Helical minibinder design against a bacterial ArsR-type protein

A surface that mixes hydrophobic and charged groups poses a double problem for a binder. Nonpolar side chains have to be covered closely enough to exclude water, while the charges beside them need either a partner or continued access to solvent. The target here, a bacterial HTH arsR-type domain-containing protein, offered such a surface to a 74-residue minibinder that met it with two helices.

Target sequence: MKSDYTQALPPEWRGMSKVFTALGDEHRQRMLLLFEKGERLNVGQIAEASTLTRSTVSHHLKILREAEVLGSEKVGKEVFFWINRPFLEETLGNVLDYVRNEA

Starting binder sequence: SPKRKLSREELREEMEETAEEILRAIDEAQDVVAAARASGSGGGSEESRRALERVLQKFNRAFNRLKSDHGQLQ

In silico complex, binder last:
């Protein structure tokens, strides 16, 4: 068996790496868990459920959006967010498929 | 005494279970939020807050376990 120290991460793991980074913060985990099924929330609604300032909440939401953990859409002057459940299921499934196929 | 190293099959099974726990925790949190809103103002807010904290702890533990298991694939 040879060492693969120089190999780049498999493409399917890059999404999970971003998720681990984005959800490695308890504030962001709390924000993820504020949504009803299918719900869209703007920054103000999330901030009302948080002890953080609106600007700090907005910063965290951008991190979650960039990692694709949340989806977002600008409607007028507001940005609305939702849980990107299909991405989370796909990303978790890709890691599991990778482990299964390497067995 | 140190924990025995998991075989690749054992690690896969643990990761699959943990991934399901993460998704269940998200679903559970959504149910708690929906129930809290359905009950209206005030009356159940402390109970709803405690329920959501319990789900957050389940989520955090499962997430950290998956991250550790994923790291073992290195």
């Amino acid at each position: 068996m040879k060492s693969d120290y120089t190999q780049a991460l498999p493409p399917e793991w890059r999404g999970m790496s971003k998720v681990f980074t984005a959800l490695g913060d308890e504030h962001r985990q709390r924000m993820l868990l504020l949504f009803e099924k299918g719900e869209r929330l703007n920054v103000g609604q999330i901030a009302e459920a948080s002890t953080l300032t609106r600007s700090t909440v907005s910063h965290h939401l951008k991190i979650l959006r960039e990692a694709e953990v949340l989806g977002s859409e600008k409607v007028g002057k507001e940005v609305f967010f939702w849980i990107n459940r299909p991405f989370l299921e796909e990303t978790l499934g890709n890691v599991l498929d990778y482990v299964r196929n390497e067995a | 005494s140190p924990k025995r190293k998991l075989s690749r099959e054992e690690l896969r099974e643990e990761m699959e279970e943990t991934a399901e726990e993460i998704l269940r925790a998200i679903d559970e949190a959504q149910d708690v939020v929906a129930a809290a809103r359905a009950s209206g103002s005030g009356g159940g807010s402390e109970e709803s807050r405690r329920a959501l904290e319990r789900v957050l702890q389940k989520f955090n533990r499962a997430f950290n376990r998956l991250k550790s298991d994923h790291g073992q694939l290195q």

Every structure and every statement about binding here came from computational prediction, not from measurement. Each mutant carried one replacement and was compared with the parent sequence, meaning the best design up to that point. Replacements always refer to the binder.

Mutant 1. R37M was predicted to diminish binding sharply. In the parent sequence, R37 on the binder's first helix lay against target E36 and formed salt bridges with E36 and E39. With methionine there, the model found no reliable arrangement of the complex. Methionine is long and flexible but uncharged, so leaving these carboxylates without a partner was the probable cost.

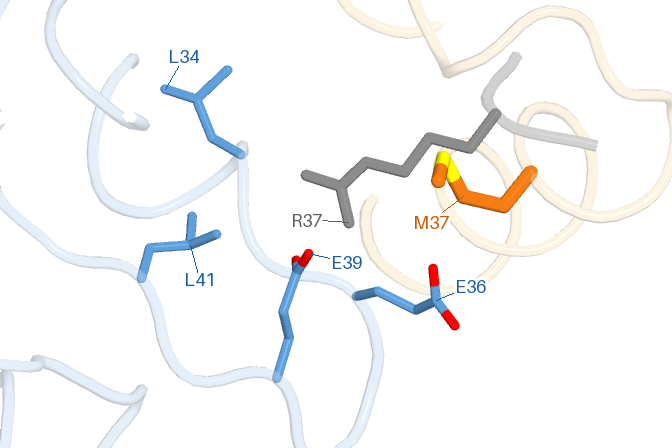
R37M near target L34, E36, E39 and L41, with the old side chain in gray, the new one in orange and target residues in blue. Throughout, dashed lines are the polar contacts of just the one model drawn; the text counts only contacts that most of the models share.

Mutant 2. With A19P, the binder was far less likely to bind, by the model. A19 had rested against target L92 from within the first helix, and the mutant could not be placed with confidence. Proline lacks the amide hydrogen needed for helical hydrogen bonding, so it may have distorted a helix that carried much of the interface.

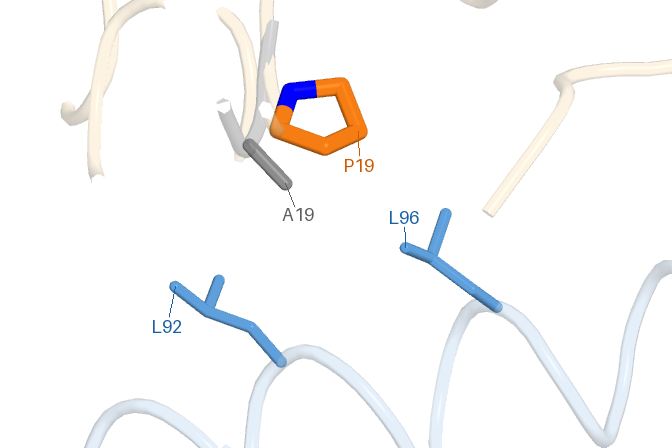
A19P near target L92 and L96, with the mutant laid onto the parent's pose.

Mutant 3. M15R brought a large predicted loss of binding. M15, also on the first helix, had made a nonpolar contact with target V99, whereas the arginine mutant had no dependable binding mode. Placing a charged guanidinium group against a hydrophobic surface presumably stripped it of water without supplying a partner.

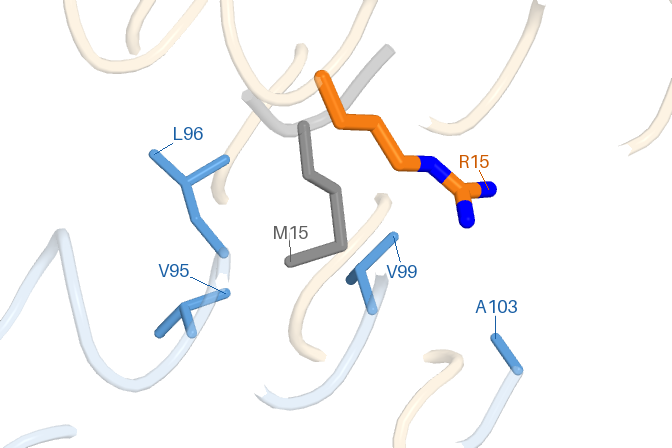
M15R near target V95, L96, V99 and A103.

Mutant 4. R12K left the binder less likely to bind, by the model. R12, early in the first helix, had touched target V99 and R100, despite sharing the latter's charge. Lysine kept V99, gave up R100 and formed a salt bridge with target E102. Elsewhere, binder I22 and N60 gained packing against target L92 and Q29, while binder L23 and V33 lost target R85 and L34. The new ion pair looked attractive, but perhaps did not repay the lost packing.

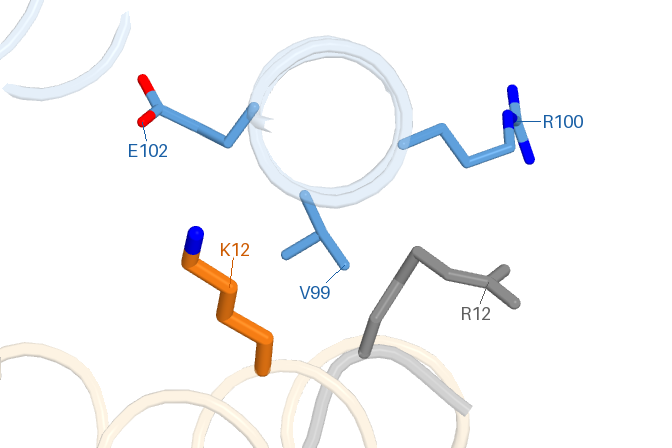
R12K near target V99, R100 and E102.

Mutant 5. Predicted binding fell steeply with E53K. On the binder's second helix, E53 had formed a salt bridge with target R30. The lysine mutant yielded no trustworthy complex, plausibly because the replacement turned an attraction into a repulsion. None of the replacements so far was carried forward.

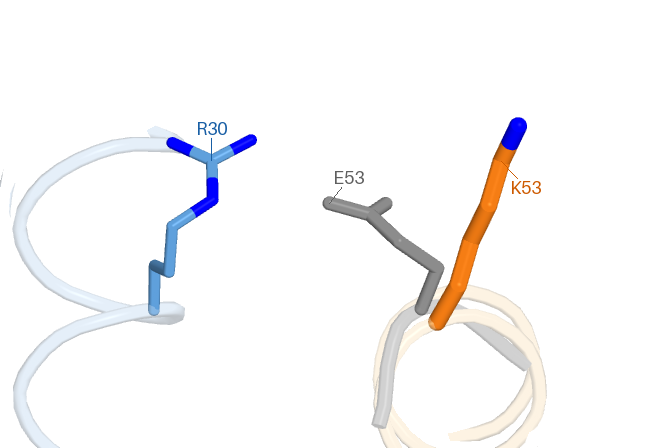
E53K near target R30.

Mutant 6. K67H was predicted to boost binding. Both the old lysine and the new histidine, on the second helix, lay against target F20, so the contacts alone did not explain the gain. A compact, mostly neutral ring may have suited the phenyl group better than a flexible, charged chain did. This mutant became the parent sequence.

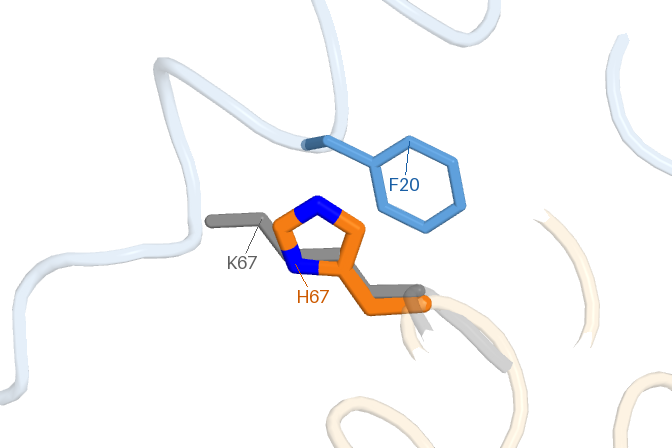
K67H near target F20.

Mutant 7. L23Q made the binder much less likely to bind, by the model. From the first helix, L23 had nestled against target R85, E89 and L92, and no convincing complex emerged once it was replaced. Glutamine might seem a good neighbor for charged residues, but arginine and glutamate also have hydrocarbon stems. Those stems and L92 probably formed a patch better covered by leucine, which was retained.

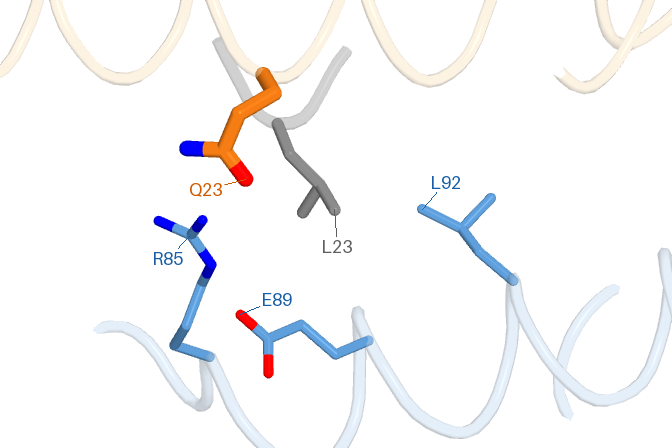
L23Q near target R85, E89 and L92, with the mutant laid onto the parent's pose.

Mutant 8. M15L was predicted to diminish binding. Methionine had contacted target V99, and leucine touched both V99 and V95, so the contacts gave no evident reason for the loss. The branched side chain may have fitted this parent less comfortably than the pliable methionine, which stayed.

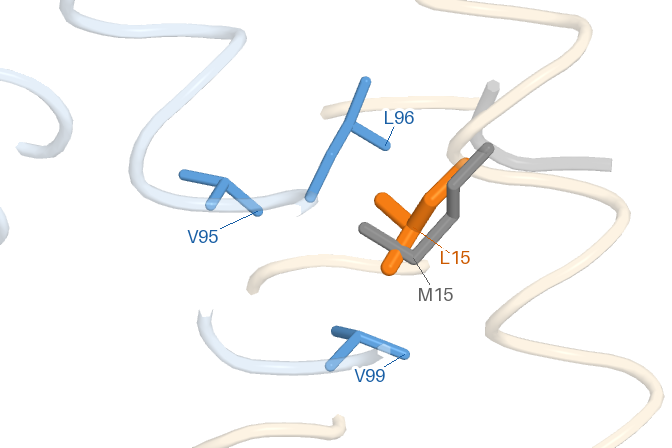
M15L near target V95, L96 and V99.

Mutant 9. R37K left predicted binding essentially unchanged. Lysine preserved the salt bridges to target E36 and E39 and also lay against E36, while binder N60 gained packing against target Q29. Set beside R37M, this suggested that the positive charge mattered more than the group carrying it. The parent sequence kept its arginine.

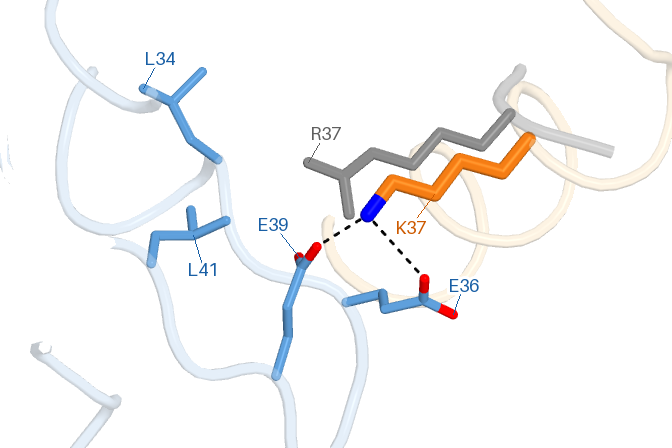
R37K near target L34, E36, E39 and L41.

Mutant 10. H70Y made the binder more likely to bind, by the model. In the parent sequence, H70, late in the second helix, lay against target W13 and F20. Tyrosine held on to both and reached V95 as well. Its larger ring probably covered this aromatic and aliphatic patch more fully. The new parent sequence carried both K67H and H70Y.

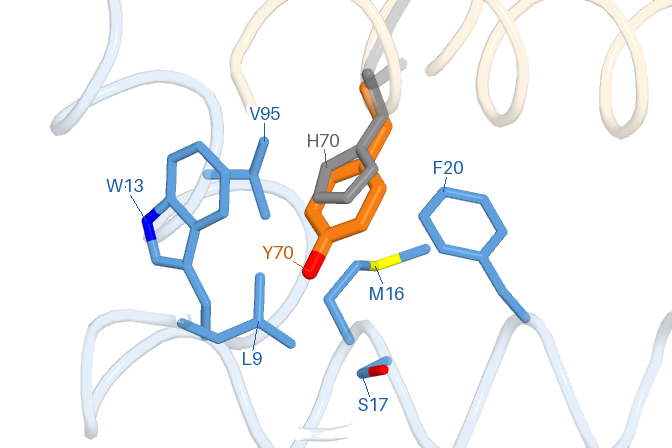
H70Y near target L9, W13, M16, S17, F20 and V95.

Mutant 11. E53R lowered predicted binding. E53 had paired with target R30, although it also sat near the like-charged target E26. Arginine made no persistent contact with the target, so it did not exploit E26. The loss was milder than with E53K, though the parents differed, and both results pointed to the value of a negative charge facing R30. E53 remained.

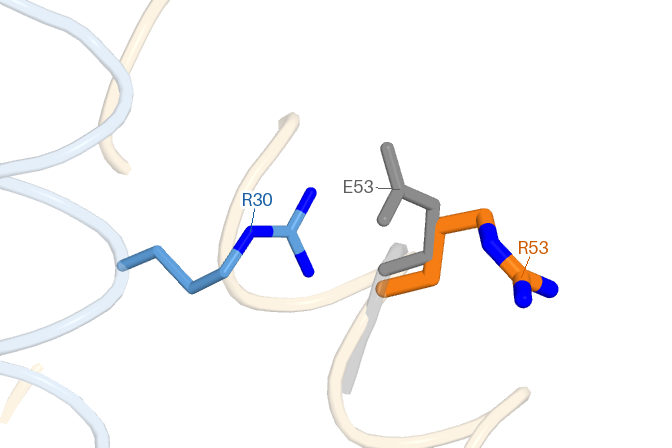
E53R near target R30.

Mutant 12. M15L, now in the parent containing Y70, made no appreciable difference to predicted binding. Where methionine had rested on target V99, leucine only grazed L96 and V99. Meanwhile, binder Y70 gained a hydrogen bond to the backbone of target W13 and a contact with target M16. These may have offset a looser fit at position 15, a reminder that one replacement can fare differently in different backgrounds. It was not adopted.

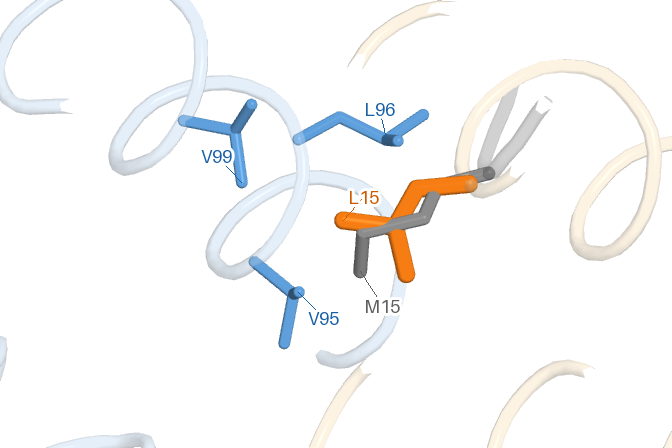
M15L near target V95, L96 and V99.

Mutant 13. V33Y was predicted to diminish binding greatly. V33, on the first helix, had fitted against target L34, F35 and E36. Tyrosine kept L34 and E36 but lost F35, and the neighboring binder A34 lost its contact with E36. The ring was probably too bulky for a place where the helix ran close to the target, and valine was kept.

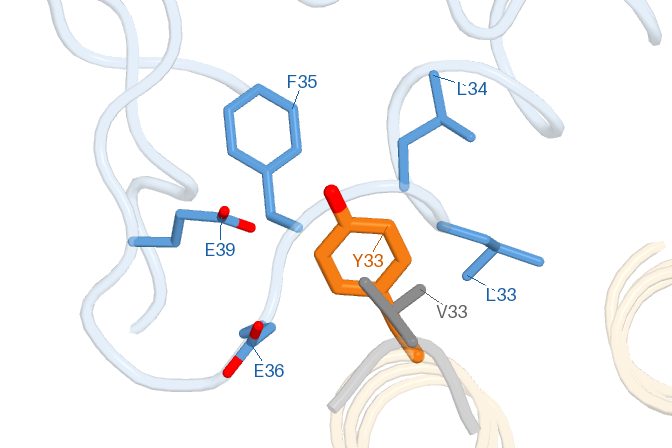
V33Y near target L33, L34, F35, E36 and E39.

Mutant 14. The F59M mutant was far less likely to bind, by the model. F59, on the second helix, had been seated against target Q29, L32 and L33. The mutant adopted a different pose, in which methionine touched target F20 instead. Hydrophobicity alone was apparently insufficient, and the broad, rigid ring may have helped to fix the binder's position. F59 stayed.

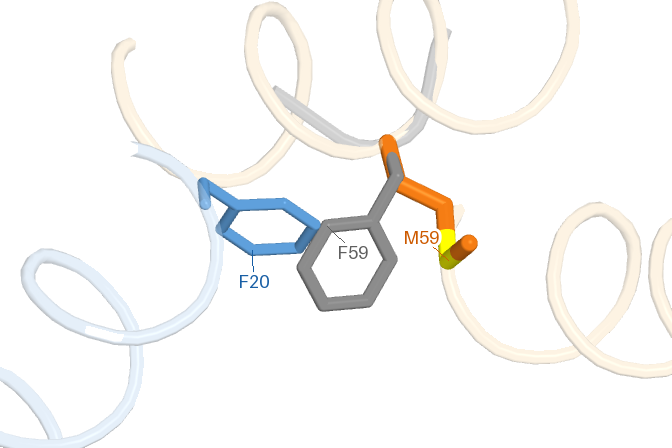
F59M near target F20, with the old binder laid onto the new pose.

Mutant 15. R37K, made in the parent containing Y70, left the binder about as likely to bind as before, by the model. Arginine and lysine each formed salt bridges with target E36 and E39, again suggesting that either cation could serve. The parent sequence was unchanged.

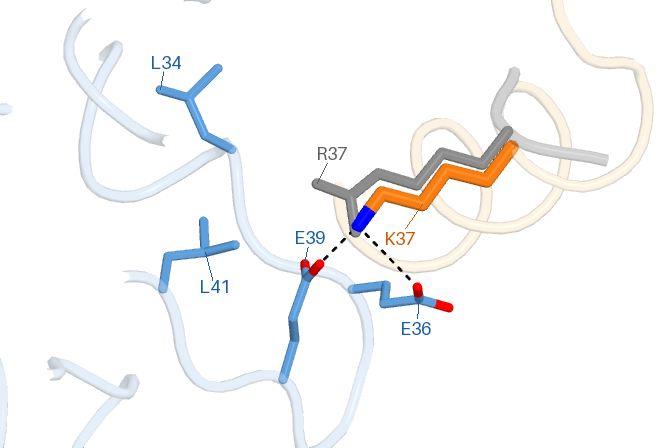
R37K near target L34, E36, E39 and L41.

Mutant 16. A29Y caused a large drop in predicted binding. The methyl group of A29, on the first helix, had sat against target L33, and with tyrosine the model could not settle on a credible complex. As at position 33, there was probably too little room for a large ring, so alanine was retained.

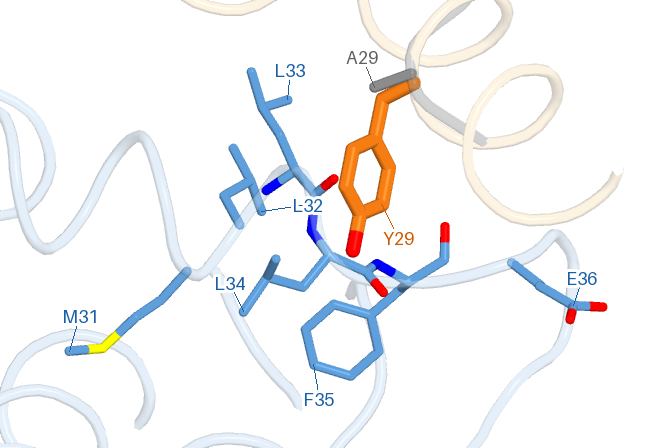
A29Y near target M31, L32, L33, L34, F35 and E36, with the mutant laid onto the parent's pose.

The best design overall was mutant 10, which combined K67H and H70Y. By the model, it was far more likely to bind than the starting design, and its interface was predicted with confidence.

Final binder sequence: SPKRKLSREELREEMEETAEEILRAIDEAQDVVAAARASGSGGGSEESRRALERVLQKFNRAFNRLHSDYGQLQ

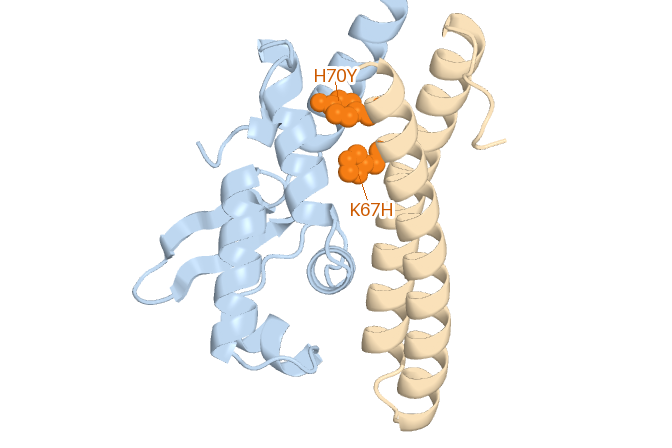
The whole final complex, with the target in pale blue, the binder in pale orange and the side chains that differ from the start as orange spheres.

The predictions favored a binder that covered the target's hydrophobic surface with side chains of well-matched size. On the second helix, that meant rings: H67 against target F20, Y70 against W13, F20 and V95, and F59 against Q29, L32 and L33. Binder L56, F63, L66 and L73 extended this face, although they were never varied. On the first helix, it meant L23 against target R85, E89 and L92, a nonpolar residue at position 15 against V99, and the small A29 and V33 against the stretch from target L33 to E36.

Around this core, the predictions favored complementary charges: arginine or lysine at binder position 37 for target E36 and E39, and glutamate at 53 for target R30. Arginine was preferred to lysine at 12, and the untested binder D27 paired with target R85. The changes to avoid, by the model, were removing the charge at 37 or reversing it at 53, putting arginine at 15 or glutamine at 23, crowding 29 or 33 with a large ring, giving up the ring at 59, and placing proline within the first helix.